User: The target is an antirestriction protein: MHQNINTSEAIRLLKEDNYANWSWSGAQALVEYIEDLESSEDIRIEFDEVAFRCDFSEYSSALEAAQDYGFIPEDDEDEDDVESSAIAYLEDKTTVIKFEGGVIIQQF
The starting design is a 69-residue minibinder: NKLLLIYYYYYYYSNYIQRLRSIIIRHRARKKGLTSSETIKLKIKFEKINSSKRRRKRILYFLKKIFFQ
Where do they meet?

Expert: The binder's first helix lies across target residues including Leu37, Ile45, Phe52 and Phe56, flanked by the acidic Glu41, Asp48 and Asp55. Its second helix reaches the target's Asp92, Lys93 and Phe108, and its third meets Tyr19, Arg53 and Cys54. Every structure and effect on binding here is computed, not measured. Each candidate is compared with the parent, the best design so far.

User: What happens with alanine in place of the binder's Arg21, phenylalanine in place of Lys45 and valine in place of Phe62?

Expert: Predicted affinity falls sharply, and no reliable complex emerges. In the parent, Arg21 and Lys45 form salt bridges with the target's Asp55 and Asp92. Neither replacement can do that, which may explain the fall, though the substitutions cannot be separated.

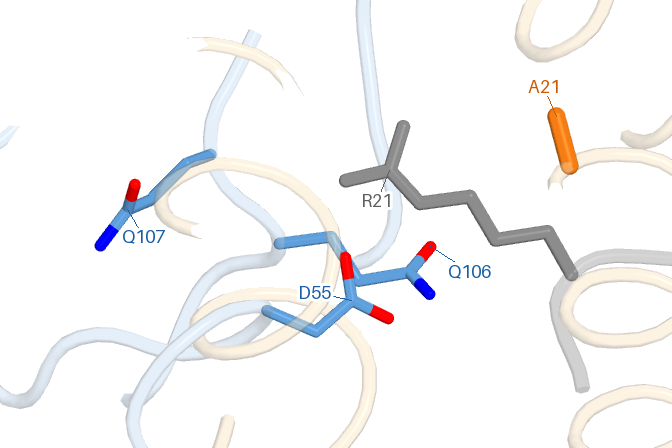
Alanine in place of Arg21, overlaid on the parent's pose near target Asp55, Gln106 and Gln107, with the old side chain gray, the new orange and target residues blue. In every panel, a dashed line is a polar contact in that particular model; the text counts only contacts that most of the models share.

User: Methionine in place of Ser52?

Expert: This is predicted to be neutral, so the parent stays. Serine only grazes the target's Phe108, and methionine finds no lasting partner.

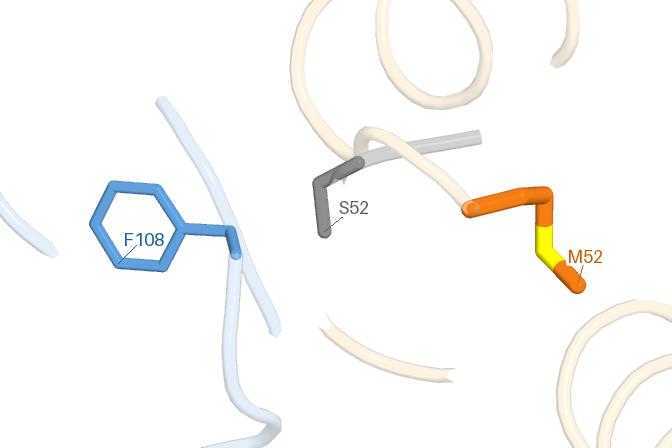
Methionine in place of Ser52, with target Phe108.

User: Methionine in place of Tyr13, lysine in place of Arg21 and phenylalanine in place of Ile66?

Expert: Predicted affinity is lower. Methionine keeps tyrosine's contacts with the target's Asp48, Val50 and Ala51. Lysine still pairs with target Asp55 but loses Gln106 and the hydrogen bond to Gln107's backbone, while phenylalanine leaves Val50. Charge alone may not replace arginine's reach and branched hydrogen-bonding group.

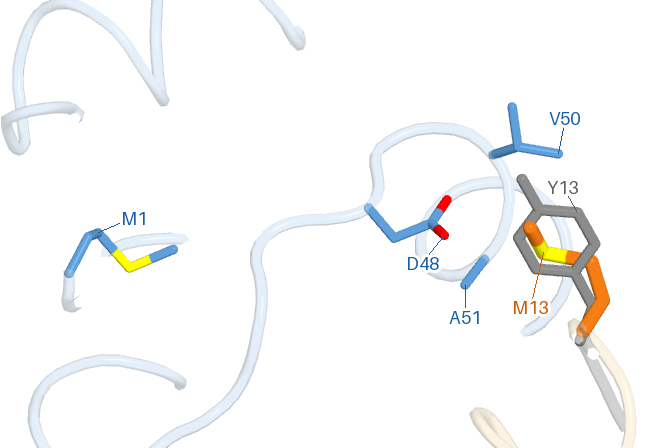
Methionine in place of Tyr13, with target Asp48, Val50 and Ala51.

User: Aspartate in place of Ile66?

Expert: Predicted affinity is about the same. A nonpolar contact with the target's Val50 gives way to a salt bridge with its Arg53, apparently an even trade. The parent keeps isoleucine.

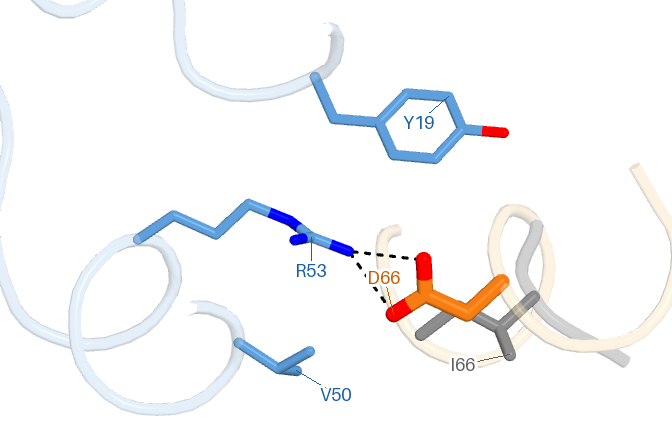
Aspartate in place of Ile66, with target Tyr19, Val50 and Arg53.

User: And valine in place of Ile66?

Expert: It too is predicted to be neutral and is not kept. The shorter side chain loses the target's Val50 without evident cost, suggesting that this contact contributes little.

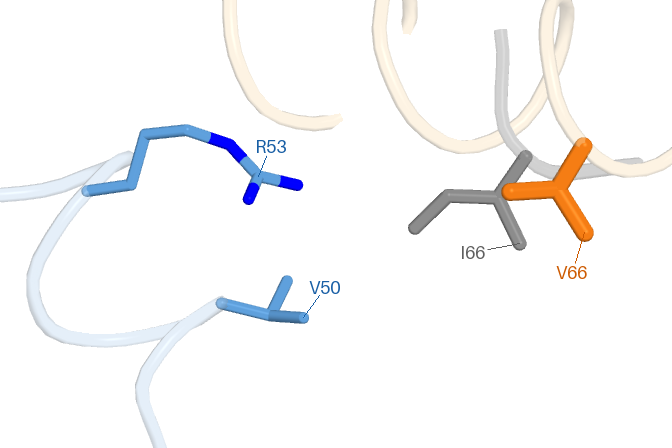
Valine in place of Ile66, with target Val50 and Arg53.

User: Arginine in place of Tyr13, alanine in place of Ile17, leucine in place of Ile24 and glutamate in place of Arg58?

Expert: The set is predicted to be strongly deleterious, with no dependable pose to inspect. All the original residues touch the target, Arg58 by hydrogen bonding to the backbone of its Arg53. Glutamate cannot donate that bond and adds negative charge near an acidic surface, one possible cause among several.

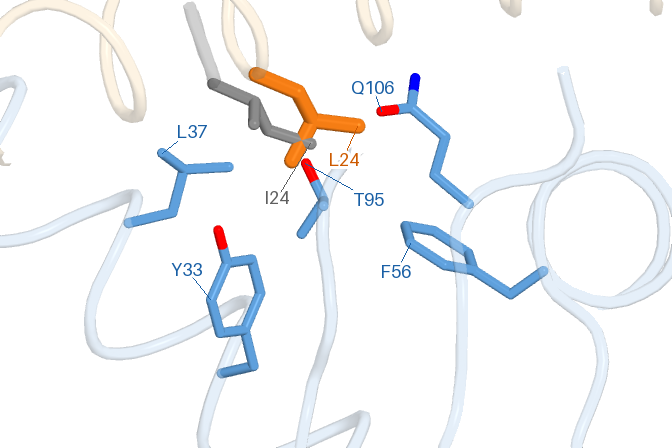
Leucine in place of Ile24, with target Tyr33, Leu37 and Phe56.

User: Methionine in place of Ile17?

Expert: Predicted affinity holds level, and the parent stands. Methionine retains the contact with the target's Asp55 and adds Cys54, but the binder's Arg21 and Lys45 give up some interactions, perhaps offsetting that.

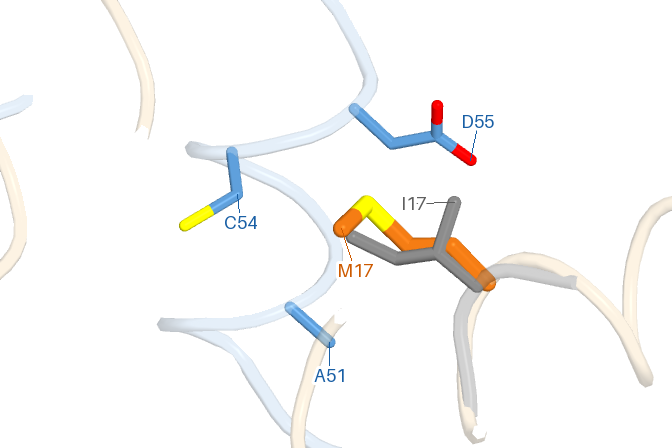
Methionine in place of Ile17, with target Ala51, Cys54 and Asp55.

User: Lysine in place of Ile23, leucine in place of Ile49, histidine in place of Arg58 and tyrosine in place of Ile59?

Expert: Predicted affinity falls. Ile23 nestles among the target's Leu37, Glu41, Ile43 and Ile45, whereas lysine keeps only Ile43, plausibly because a charge suits this largely nonpolar patch poorly. Leucine loses target Lys93, and histidine loses the bond to Arg53's backbone. Tyrosine's new hydrogen bond to target Asp55 does not rescue the set.

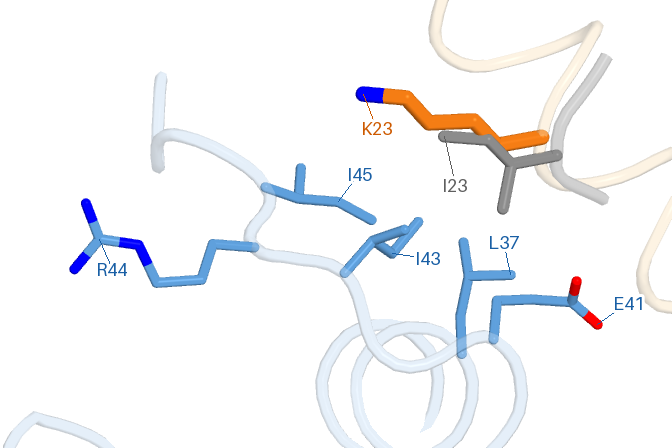
Lysine in place of Ile23, with target Leu37, Glu41, Ile43 and Ile45.

User: Asparagine in place of Tyr16, threonine in place of Ile24 and tryptophan in place of Phe62?

Expert: Predicted affinity is much lower. Tyr16 rests against the target's Asp48, Ala51 and Phe52 and hydrogen bonds to Glu46's backbone; asparagine offers only a bond to Asp48. Threonine trades target Leu37 for a bond to Gln106, and tryptophan keeps phenylalanine's partners. Losing Tyr16's ring is a likely contributor.

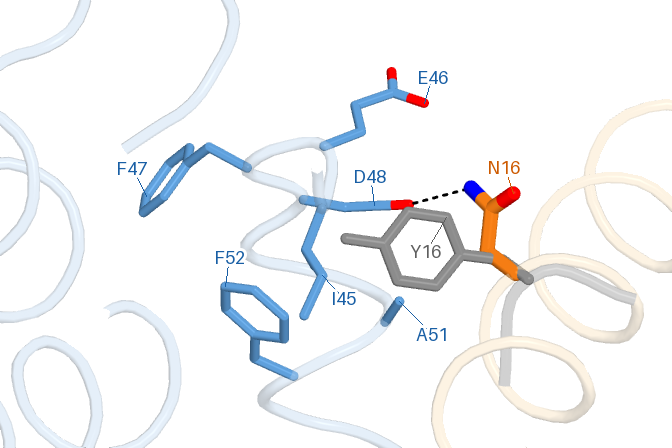
Asparagine in place of Tyr16, with target Glu46, Asp48, Ala51 and Phe52.

User: Phenylalanine in place of Tyr12, leucine in place of Tyr16, glycine in place of Arg26 and glutamate in place of Lys45?

Expert: Together they are predicted to be deleterious. Position 12 remains marginal, while leucine loses Tyr16's hold on the target's Phe52 and Glu46. Salt bridges to target Glu41 and Asp92 also disappear, and glycine may weaken the helix.

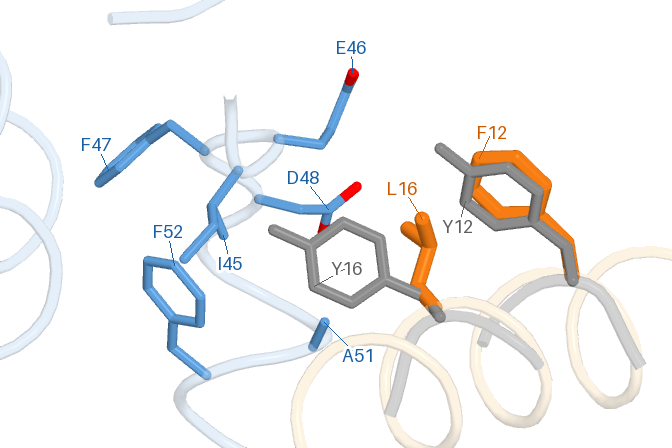
Leucine in place of Tyr16 and phenylalanine in place of Tyr12, with target Glu46, Asp48, Ala51 and Phe52.

User: Arginine in place of Tyr13, phenylalanine in place of Leu20 and tyrosine in place of Arg26?

Expert: Predicted affinity falls steeply, and the binder's placement is uncertain. Leu20 normally sits against the target's Ile45, Phe52 and Phe56, where a ring might be too bulky. Tyrosine also cannot reproduce Arg26's salt bridge with target Glu41.

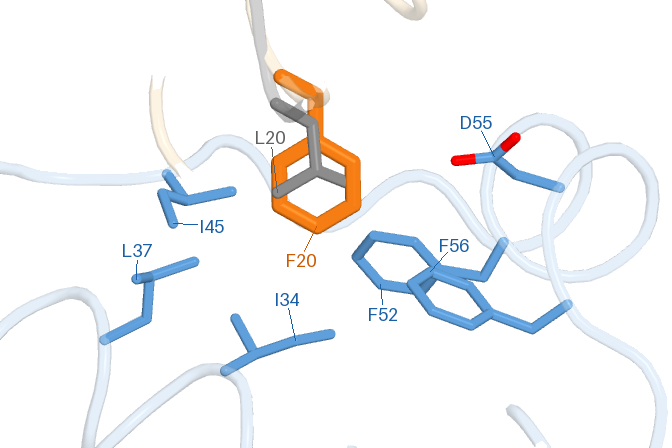
Phenylalanine in place of Leu20, with target Ile45, Phe52 and Phe56.

User: Leucine in place of Tyr12, phenylalanine in place of Arg21, asparagine in place of Arg30 and phenylalanine in place of Arg58?

Expert: Predicted affinity is far lower, again without a trustworthy structure. The parent's arginines supply salt bridges to the target's Asp55 and Glu41 and hydrogen bonds to its backbone. Removing so much positive charge probably suits this acidic target badly.

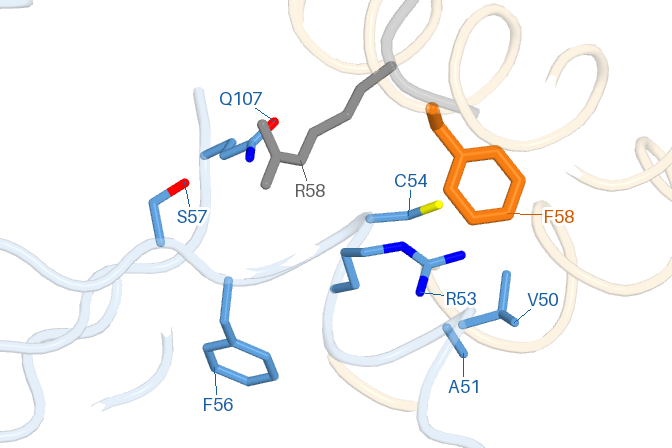
Phenylalanine in place of Arg58, overlaid on the parent's pose near target Arg53, Cys54 and Gln107.

User: Leucine in place of Arg55?

Expert: Predicted affinity rises, and this candidate becomes the parent. The binder's Arg55 only brushes the target's Asp55, whereas leucine settles against its Gln107. The binder's Arg54 and Arg58 also gain hydrogen bonds to target backbone. A loosely engaged charge seems worth less here than a nonpolar contact.

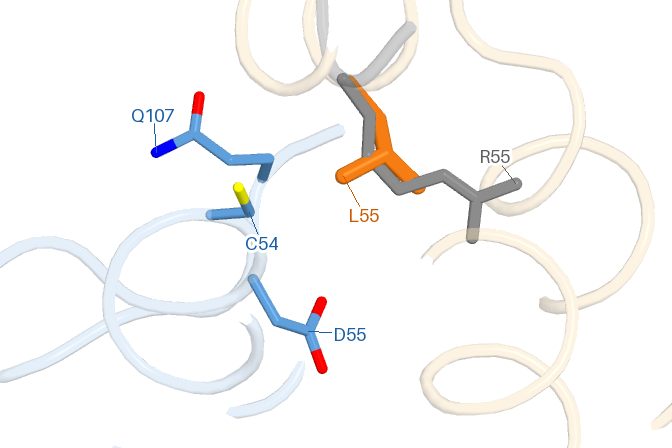
Leucine in place of Arg55, with target Cys54, Asp55 and Gln107.

User: Tyrosine in place of Ile17, arginine in place of Leu20, leucine in place of Ile24 and proline in place of Arg58?

Expert: These are predicted to be severely deleterious. The binder shifts, and its Tyr13 loses its contacts. Arginine abandons Leu20's hydrophobic partners for the target's Ala51 and Glu46 backbone, and positions 17 and 24 change partners too. Proline forfeits Arg58's hydrogen bonds and may distort the third helix.

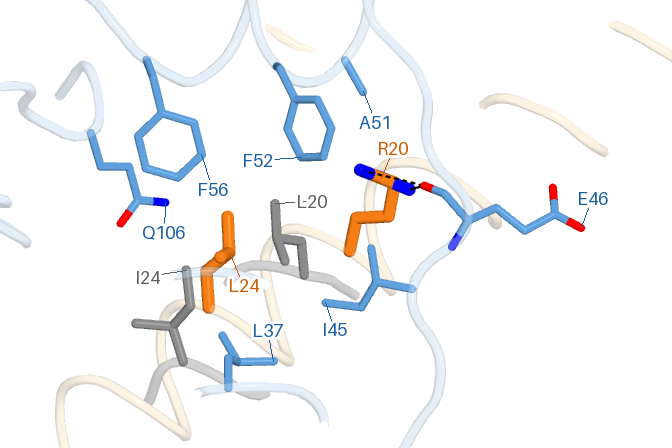
Arginine in place of Leu20 and leucine in place of Ile24, with target Glu46, Ala51, Phe52 and Phe56.

User: Lysine in place of Arg28, tyrosine in place of Phe46 and asparagine in place of Phe62?

Expert: The combination is predicted to be beneficial and is carried forward. Arg28 is only loosely engaged in the parent, while lysine hydrogen bonds to the target's Thr95. Tyrosine exchanges phenylalanine's contact with target Thr94 for bonds to Thr95 and Gln106. Asparagine loses target Tyr19 but stays against Cys54 and bonds to Arg53. Each adds polar bonding, so none can take sole credit.

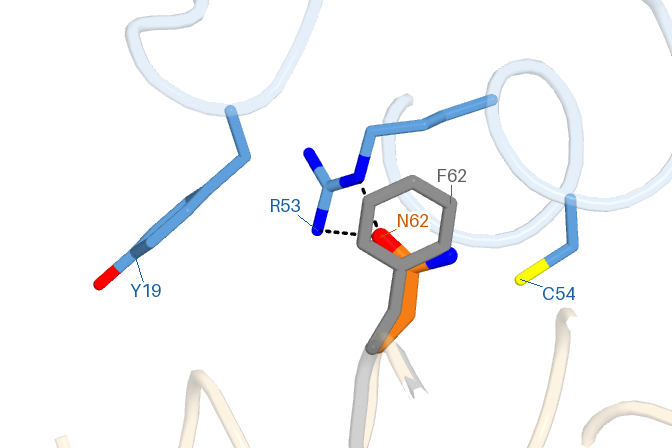
Asparagine in place of Phe62, with target Tyr19, Arg53 and Cys54.

User: Leucine in place of Tyr16, lysine in place of Ile17 and tyrosine in place of Ser52?

Expert: Predicted affinity falls a long way. Leucine only skims the target surface that Tyr16 covers, and the binder's Leu20 loses target Phe52. Tyrosine loses serine's contact with target Phe108. Lysine gains a salt bridge with target Asp55, apparently too little to compensate.

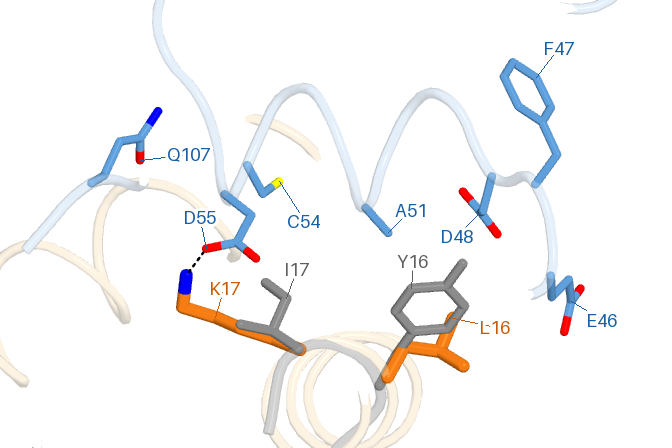
Leucine in place of Tyr16 and lysine in place of Ile17, with target Glu46, Asp48, Ala51 and Asp55.

User: Tyrosine in place of Ser14, alanine in place of Ile24, phenylalanine in place of Asn50 and glutamine in place of Lys65?

Expert: Predicted affinity is higher, making this the new parent. Phenylalanine brings a previously unengaged loop position against the target's Phe108, an aromatic pairing that may help. Position 65 stays against target Tyr19 and adds a backbone hydrogen bond, while position 14 still has no steady partner. Alanine weakens the contacts with target Tyr33 and Leu37; whether it helps or is merely tolerated is unresolved.

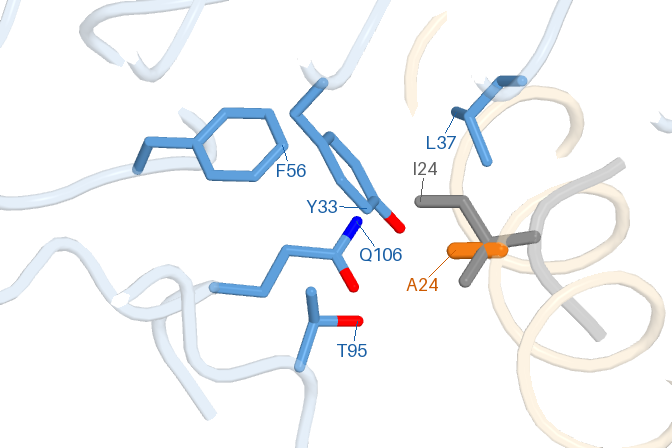
Alanine in place of Ile24, with target Tyr33, Leu37, Thr95 and Gln106.

User: Tyrosine in place of Arg21, leucine in place of Ile23, glutamate in place of Ala24 and serine in place of Arg30?

Expert: Predicted affinity is far lower, so the parent remains. The binder moves, leaving positions 21, 23 and 24 without stable contacts. Salt bridges from Arg21 and Arg30 to the target's Asp55 and Glu41 vanish, and glutamate brings charge to a position that faced Tyr33 and Leu37. Any of these could drive the shift.

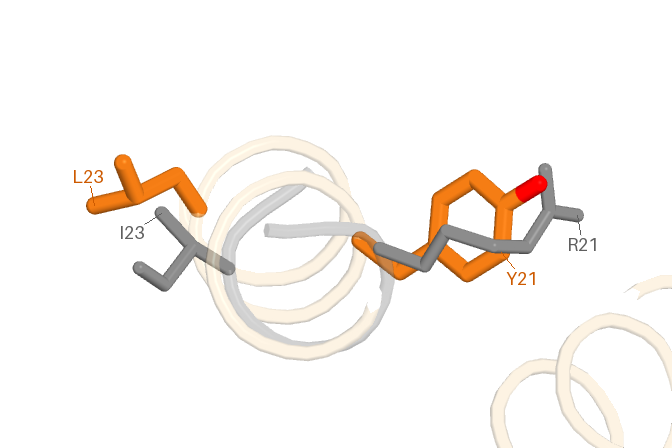
Leucine in place of Ile23 and tyrosine in place of Arg21, with the parent overlaid on the new pose and no target residue near enough to draw.

User: Which design comes out best overall?

Expert: The current parent, carrying Tyr14, Ala24, Lys28, Tyr46, Phe50, Leu55, Asn62 and Gln65. Its predicted affinity is far higher than the starting design's, and its interface is modelled with confidence.
Its sequence is: NKLLLIYYYYYYYYNYIQRLRSIAIRHKARKKGLTSSETIKLKIKYEKIFSSKRLRKRILYNLKQIFFQ

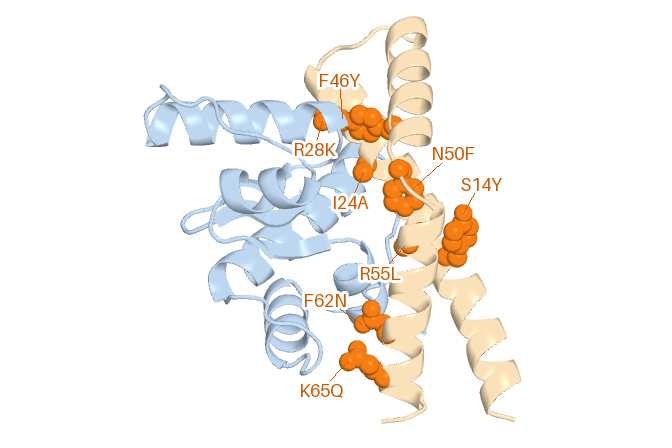
The final complex, with the target pale blue, the binder pale orange and side chains that differ from the start as orange spheres.

User: What does this target want from a binder?

Expert: The predictions favor a first helix with tyrosines at 13 and 16 over the target's Asp48 and Ala51, and aliphatic Leu20 and Ile23 against its Phe52, Phe56, Leu37 and Ile45. Around these, they favor positive side chains with definite partners: the binder's Arg21 with target Asp55, Arg26 and Arg30 with Glu41, Lys45 with Asp92, and Arg58 bonding to Gln107 and nearby backbone.

Elsewhere, the favored design has leucine at 55, an aromatic ring at 50 against target Phe108, and hydrogen-bonding side chains at 28, 46 and 62. Position 66 tolerates varied chemistry, and 24 can be small.

The predictions disfavor sets that replace the binder's Tyr16, Arg21 or Arg58, put charge at 20 or 23, or strip away paired positive charges. Those warnings come from combined substitutions, so each position's share remains an inference.